Target, a peptidylprolyl isomerase from Euteleostomi: KSPMIGDRVYVHYTGRLLNGKKFDSSLDRKEPFVFNVGKGQVIKAWDIGVCSMLKGEVCLMLCKPEYAYGSSGSPPKVPPNATLVFEKMVGL
Starting binder, a nanobody of 114 residues: QVQLVESGGGLVQAGGSLRLSCAASGSISSLYDMGWYRQAPGKQRELVAAIDSDGSTYYADSVKGRFTLSRDNAKNTVYLQMNSLKPEDTAVYYCNVPLPARYWGQGTQVTVSS

Predicted complex (target, then binder):
């Protein structure tokens, strides 16, 4: 079953810039990231994309800046107008 | 869930100092990047400073040399030391966890009088 808006989800992920440089990973912290879907707690691409995933599914998400950190980026690790790649696994 | 609690704001004379604190609780650990943004009336929220999990810091040009960001990993807290304050620094200051989340605190008001 896919998560619904408001659901509490546990996500393991690795995020990279298009050049392959890792900017964040839950695996480095040895714990999943936890958030409530569709509540603006995460970038738009995550709120949208997680609803289409099944529990236990691994997917690769390409996120245009409009659905990520936009023209501002998230300095210092994510530059302005960055397209991001996330490898994600939703578990509960 | 995740809670970010800002404190330390207030009214201060120009040239003065304030120290802001942001305590994180819930599933946020000392391994997360944390940052401060500010928003003055009628303006867009802007990045002030950020600190990553290994202690590397980033500052907006407008605050370099005046503001210092540090973290206490045992307390899961970041501190923003603001020196040589100017009226232009007046804003609501928000703590956040910028990656992967956009968790925001409620904000703390800083008012710098001339």
């Amino acid at each position: 079953k896919s998560p619904m808006i408001g659901d509490r989800v546990y996500v393991h992920y690795t995020g990279r810039l298009l050049n392959g440089k890792k900017f964040d990973s839950s695996l480095d912290r040895k714990e999943p990231f936890v958030f409530n879907v569709g509540k603006g707690q995460v970038i738009k691409a995550w709120d949208i994309g997680v609803c289409s995933m099944l529990k236990g599914e691994v997917c690769l998400m390409l996120c245009k800046p409009e659905y990520a950190y936009g023209s501002s980026g998230s300095p210092p690790k994510v530059p302005p107008n960055a397209t991001l790649v996330f490898e994600k696994m939703v578990g509960l | 869930q995740v809670q970010l609690v800002e404190s330390g704001g207030g009214l201060v004379q120009a040239g003065g100092s304030l120290r802001l604190s942001c305590a994180a609780s819930g599933s946020i650990s000392s391994l997360y990047d944390m940052g401060w943004y500010r928003q003055a009336p009628g303006k867009q929220r802007e990045l002030v400073a950020a600190i990553d999990s290994d202690g590397s810091t980033y500052y907006a040009d407008s605050v370099k040399g005046r503001f210092t960001l540090s973290r206490d990993n045992a307390k899961n807290t970041v501190y923003l030391q603001m020196n040589s304050l100017k009226p232009e620094d007046t804003a609501v200051y928000y703590c956040n966890v910028p990656l992967p989340a956009r968790y925001w605190g409620q904000g703390t008001q800083v008012t710098v009088s001339s």

Residues are numbered sequentially along each chain, not by an antibody scheme. The site on the target mixed greasy and charged surface. Aromatic Y13, F23, F33, W46 and Y69 lay alongside charged D24, R29, E31 and K77, with the prolines P75 and P76 in a nearby loop. In the starting model, the binder's CDR1 used Y32 against target R29 and F33, and D33 in a salt bridge with target K77. Its CDR3 supplied most of the rest: L99 lay against target F23, D24, Y69 and K77, and P100 against target Y13, F33 and W46.

Every structure and binding effect described here was computed; nothing was measured. Each step altered the reference, meaning the best design so far, and a new design became the reference only if it scored above the old one.

Step 1 made one substitution in CDR1, Y32F. Predicted affinity fell, and the reference stayed as it was. Y32 had hydrogen-bonded to target R29 while resting against R29 and F33. F32 could not be placed reliably in the model. Phenylalanine keeps the ring but lacks the hydroxyl, so the lost hydrogen bond to R29 is a likely reason.

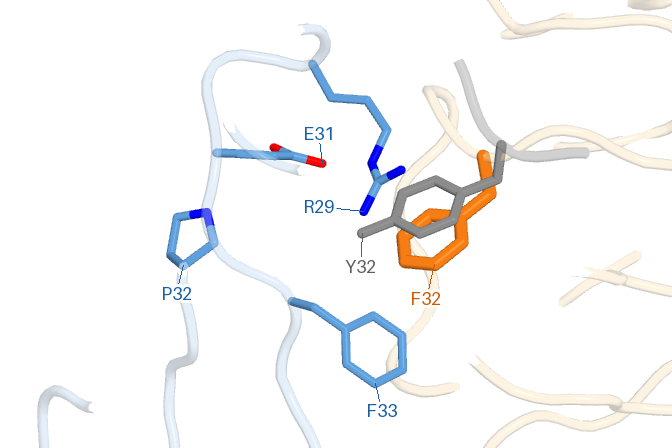
Close-up of Y32F, with the old side chain in gray, the new one in orange, and target residues R29, E31, P32 and F33 in blue. Each close-up shows one of several predicted models, with close polar atoms joined by dashes; only those that persist from model to model count as bonds in the text.

Step 2 turned to CDR3 with R102D. This design scored below the reference, which was kept. R102 had lain against the ring of target Y69; the model gave no dependable position for D102. Aspartate is shorter and carries the opposite charge, so it probably could not cover Y69 in the same way.

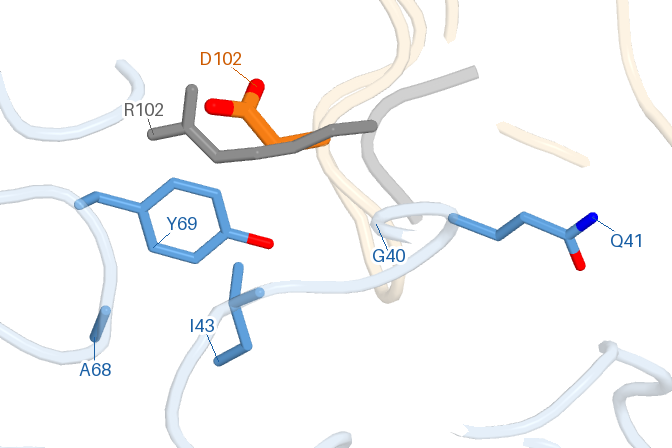
Close-up of R102D with target residues G40, Q41, I43, A68 and Y69.

Step 3 paired two CDR3 substitutions, L99Y/A101G. Predicted affinity rose, and the double mutant became the reference. Y99 kept the contacts with target F23, D24 and K77, added S74 and V78, and hydrogen-bonded through its side chain to the backbone of S74 and K77. G101 touched the target only lightly, where A101 had rested on F33. Elsewhere, D52 gained a salt bridge with target K77, and R102 moved from Y69 to V42. Tyrosine offers both a ring and a polar hydroxyl, which plausibly suits this mixed patch, but the step did not separate its effect from that of G101.

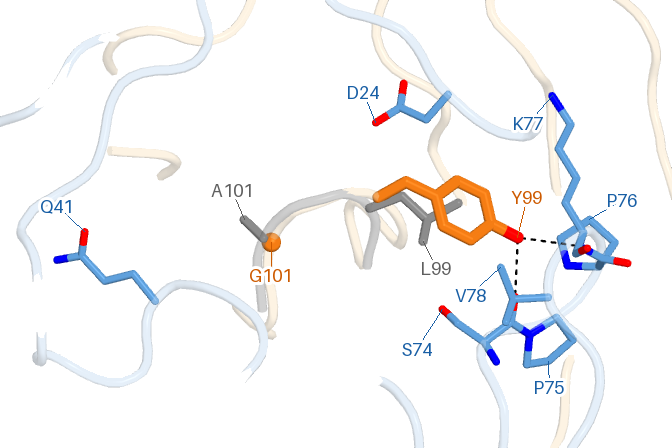
Close-up of L99Y/A101G with target residues D24, Q41, S74, P75, P76, K77 and V78.

Step 4 combined a CDR1 and a CDR3 substitution, Y32Q/R102L. The pair scored below the reference and was dropped. The contacts barely explain this. Q32 still lay against target R29 and F33, as Y32 had. L102 kept the backbone-to-backbone hydrogen bond with target Q41 and the packing on V42 and I43. The one listed loss was distant, between binder L47 and target P76. Which substitution did the harm is unknown.

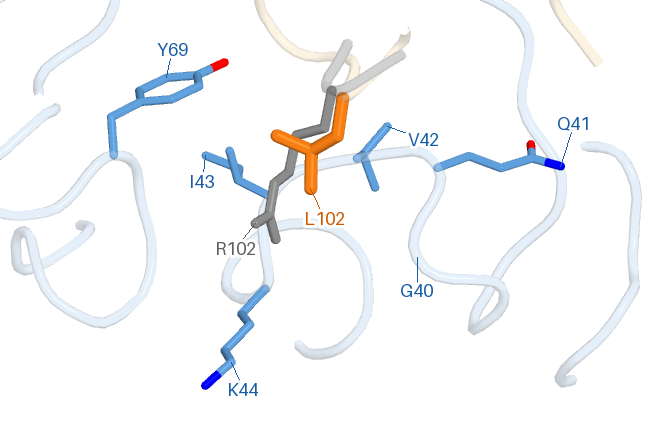
Close-up of R102L with target residues G40, Q41, V42, I43, K44 and Y69.

For step 5 the substitution was P100L, at the center of CDR3. Predicted affinity fell, so the reference did not change. P100 had sat among target Y13, F33 and W46, with its backbone hydrogen-bonded to Y69. L100 had no trustworthy placement. Leucine is greasy too, so lost hydrophobicity is a poor explanation; the compact, rigid ring of proline may simply suit this aromatic spot better.

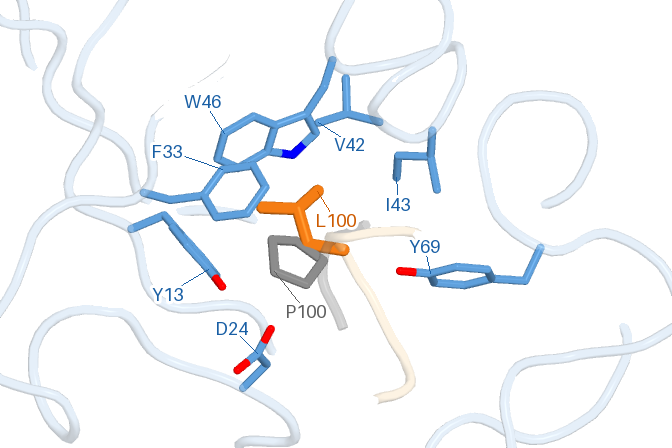
Close-up of P100L with target residues Y13, D24, F33, V42, I43, W46 and Y69.

Step 6 changed two neighbors in CDR3, G101P/R102D. Together they scored below the reference, which carried on. G101 had made only light contact with target F33, Q41 and Y69, while R102 had rested on V42 and I43 and shared a backbone hydrogen bond with Q41. Neither new residue was placed with confidence. Proline is bulkier and stiffer than glycine, and aspartate reverses the charge of arginine; either could have contributed, and the step cannot divide the blame.

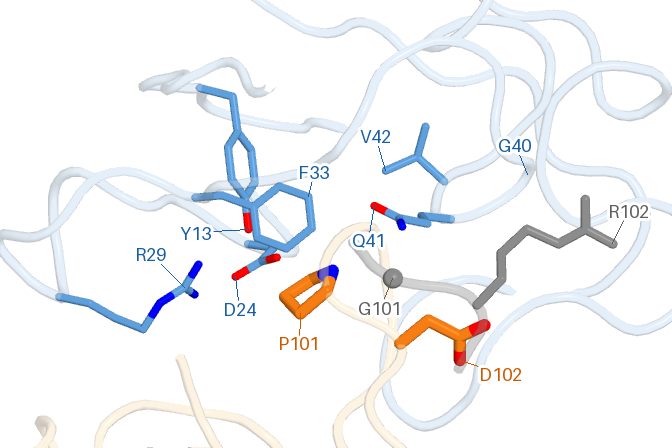
Close-up of G101P/R102D with target residues Y13, D24, R29, F33, G40, Q41 and V42.

Step 7 brought Y32F back, this time with a second CDR1 substitution, as I28R/Y32F. It scored above the reference and replaced it. I28 had made no steady contact; R28 hydrogen-bonded to target E31, though through its backbone rather than its charged side chain. S27 also gained a hydrogen bond to E31. F32 kept its packing on target R29 but lost F33. Some contacts went the other way, including the salt bridge between D52 and target K77. In this reference Y32 no longer hydrogen-bonded to R29, so removing its hydroxyl probably cost less than in step 1. The separate share of R28 remains unknown.

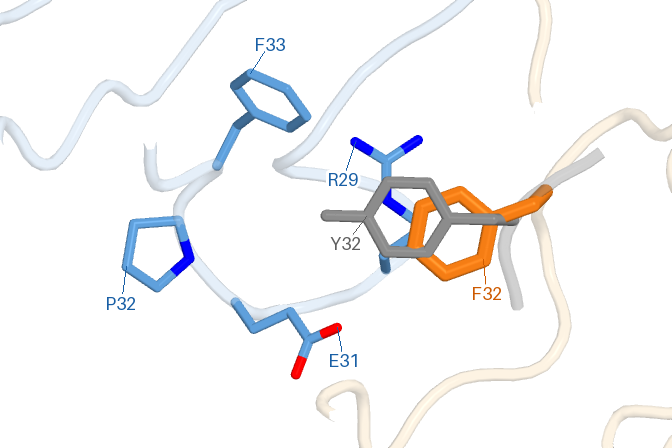
Close-up of Y32F with target residues R29, E31, P32 and F33.

Step 8 placed two substitutions in CDR3, Y99T/G101K. Predicted affinity fell by a large margin, and the reference stood. Y99 had covered target F23, D24, Y69, S74 and V78, with a side-chain hydrogen bond to the backbone of K77. G101 had hydrogen-bonded to Y69 through its own backbone. The model was unsure of both replacements. Threonine keeps a hydroxyl but has no ring to cover that surface, a likely part of the loss, though K101 may share in it.

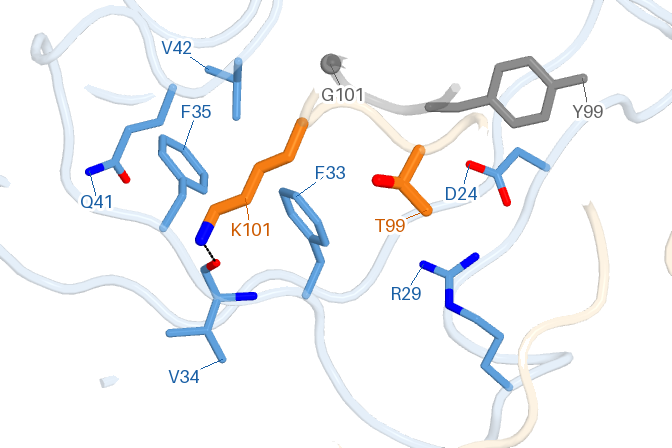
Close-up of Y99T/G101K with target residues D24, R29, F33, V34, F35, Q41 and V42.

Step 9 tested position 101 alone, with G101L. The result scored below the reference and was set aside. Here the replacement was visible: L101 packed on target F33. In exchange, the backbone hydrogen bonds from positions 100 and 101 to target Y69 disappeared, and R102 left Y69 for Q41 and V42. The larger side chain probably disturbed this stretch of CDR3, and the added greasy contact did not make up for it.

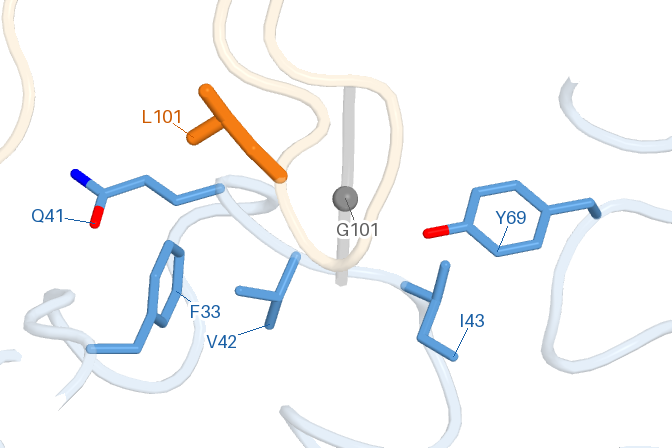
Close-up of G101L with target residues F33, Q41, V42, I43 and Y69.

Step 10 was the single substitution Y99L, which put back the residue found in the starting design. Predicted affinity dropped far below the reference, which was retained. L99 had no reliable pose in place of the tyrosine that had spanned target F23, D24, Y69, S74 and V78 and bonded to the backbone of K77. Leucine is greasy but can neither stack as a ring nor form a side-chain hydrogen bond. With nothing else altered, the large loss belongs to position 99.

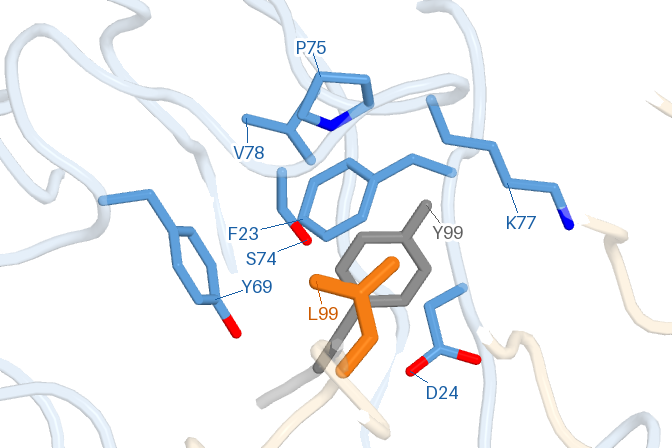
Close-up of Y99L with target residues F23, D24, Y69, S74, P75, K77 and V78.

Step 11 joined a CDR1 substitution to one in CDR3, L31V/Y99W. This pair, too, scored far below the reference and was not kept. L31 had packed on target R29, and Y99 held the contacts already described. Neither V31 nor W99 was modelled with confidence. Tryptophan is aromatic but larger than tyrosine and lacks its hydroxyl, so a ring alone may not be enough; the smaller V31 could also have weakened the contact with R29.

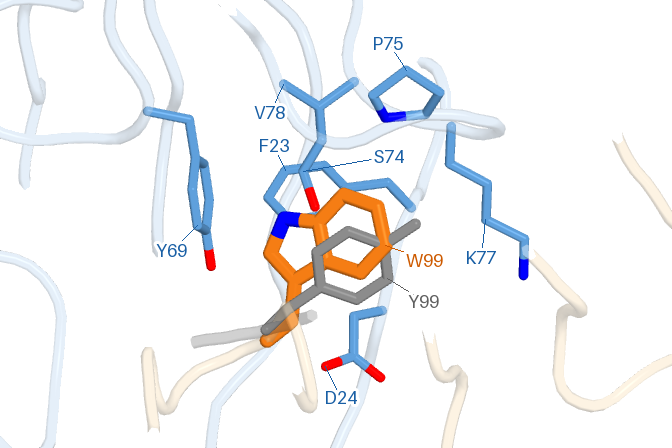
Close-up of Y99W with target residues F23, D24, Y69, S74, P75, K77 and V78.

Step 12 tried a charged residue at the same CDR3 position, Y99K. Predicted affinity again fell far below the reference, which stayed in place. The pose of K99 was unreliable. Lysine has no ring to lay against target F23 and Y69, and its positive charge would sit near target K77, where repulsion is likely.

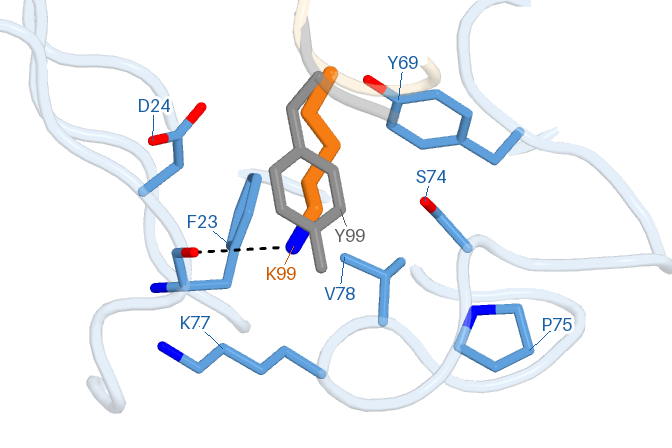
Close-up of Y99K with target residues F23, D24, Y69, S74, P75, K77 and V78.

Step 13 coupled a CDR2 substitution with one in CDR3, D52E/Y99L. The design scored far below the reference, which was unchanged. D52 had packed on target K77; E52 keeps the negative charge on a longer side chain, but its position was uncertain, as was that of L99. Since Y99L alone had already brought a large drop, it probably accounts for much of this one, and the effect of E52 cannot be read.

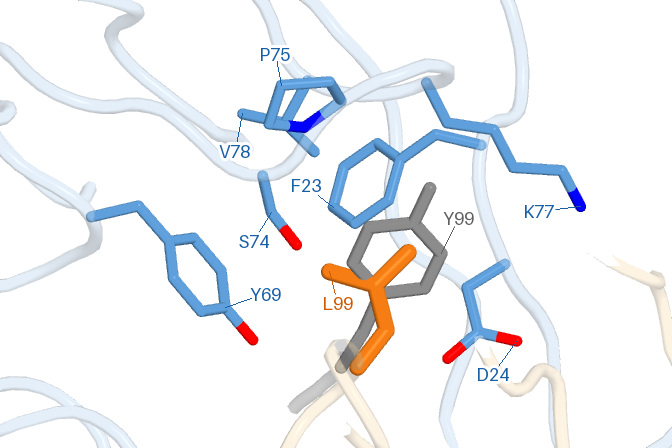
Close-up of Y99L, from the D52E/Y99L step, with target residues F23, D24, Y69, S74, P75, K77 and V78.

Step 14 had the same form, with S53T/Y99L. Predicted affinity was once more far lower, and the reference remained. S53, in CDR2, had only grazed target K77, so there was little contact there to lose. Neither new residue was placed reliably. The loss of the tyrosine is again the likelier cause, and S53T remains unjudged.

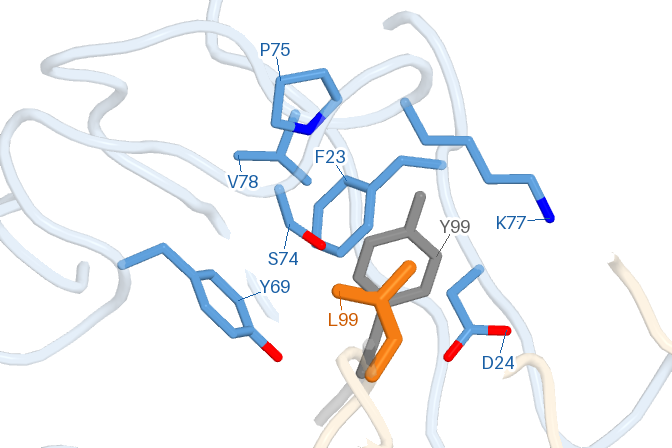
Close-up of Y99L, from the S53T/Y99L step, with target residues F23, D24, Y69, S74, P75, K77 and V78.

Step 15 made one substitution in CDR2, Y58I. The design scored above the reference and took its place. Y58 had made no steady contact in that reference, whereas I58 packed on target P76. Y99 also gained a side-chain hydrogen bond to the backbone of V78. In CDR1, L31 lost its packing on target R29, and the backbone of R28 let go of E31. A greasy side chain against a proline is a reasonable match, and probably part of the gain.

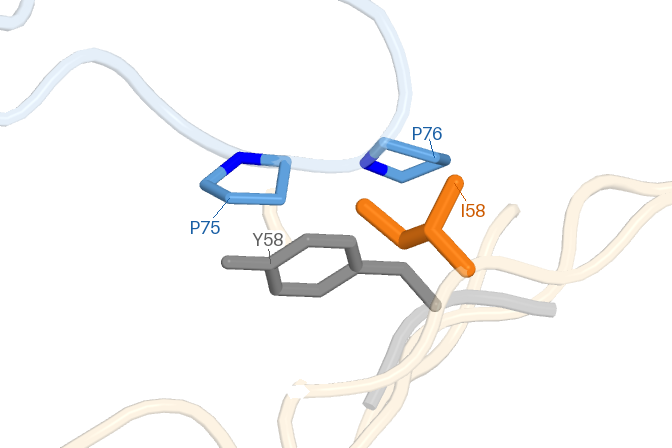
Close-up of Y58I with target residues P75 and P76.

Step 16 changed two adjacent CDR2 residues, I51Y/D52N. Predicted affinity fell far below the reference, which held. I51 had only brushed target P76, and D52 had packed on K77. Neither Y51 nor N52 had a dependable pose. Asparagine lacks the negative charge that suits a lysine, and tyrosine is much bulkier than isoleucine; the two effects were not separated.

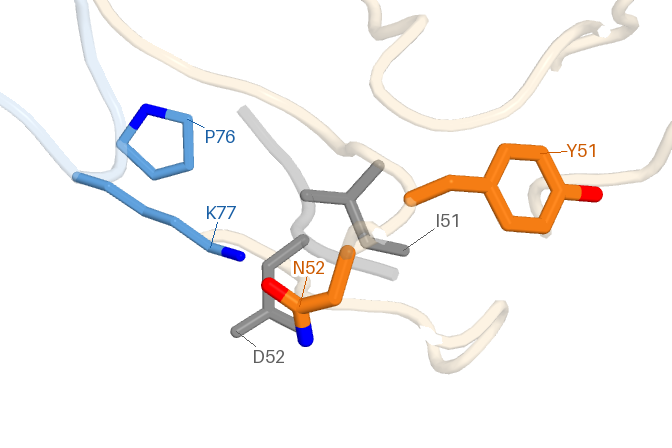
Close-up of I51Y/D52N with target residues P76 and K77.

The best design overall was therefore the one from step 15, carrying I28R, Y32F, Y58I, L99Y and A101G. It scored far above the starting design, with a predicted interface of moderate confidence.

Best binder: QVQLVESGGGLVQAGGSLRLSCAASGSRSSLFDMGWYRQAPGKQRELVAAIDSDGSTIYADSVKGRFTLSRDNAKNTVYLQMNSLKPEDTAVYYCNVPYPGRYWGQGTQVTVSS

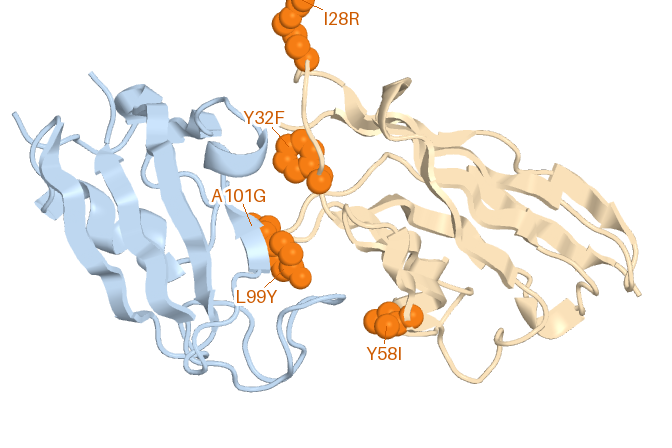
The whole final complex, with the target in pale blue, the binder in pale orange, and the side chains that differ from the start as orange spheres.

For this target, the predictions favor a binder whose CDR3 carries the interface. Position 99 matters most clearly: it wants tyrosine, whose ring covers F23, D24 and Y69 while its hydroxyl reaches the backbone around K77. Leucine and lysine alone each brought a large predicted loss, and threonine and tryptophan did no better in pairs. Position 100 favors proline among Y13, F33 and W46. Position 101 favors glycine: leucine alone scored worse, as did proline and lysine in pairs, so bulk there is best avoided. Arginine is the safer choice at 102, since aspartate alone scored lower, though the case against leucine is clouded by its partner.

Around CDR3, the predictions favor a greasy residue at 58 against P76, and an acidic one at 52 facing K77, although the loss with asparagine came alongside I51Y. D33, also paired with K77, was never varied. At 32, phenylalanine was favored only together with R28 and in a changed CDR3, so its value appears to depend on its surroundings.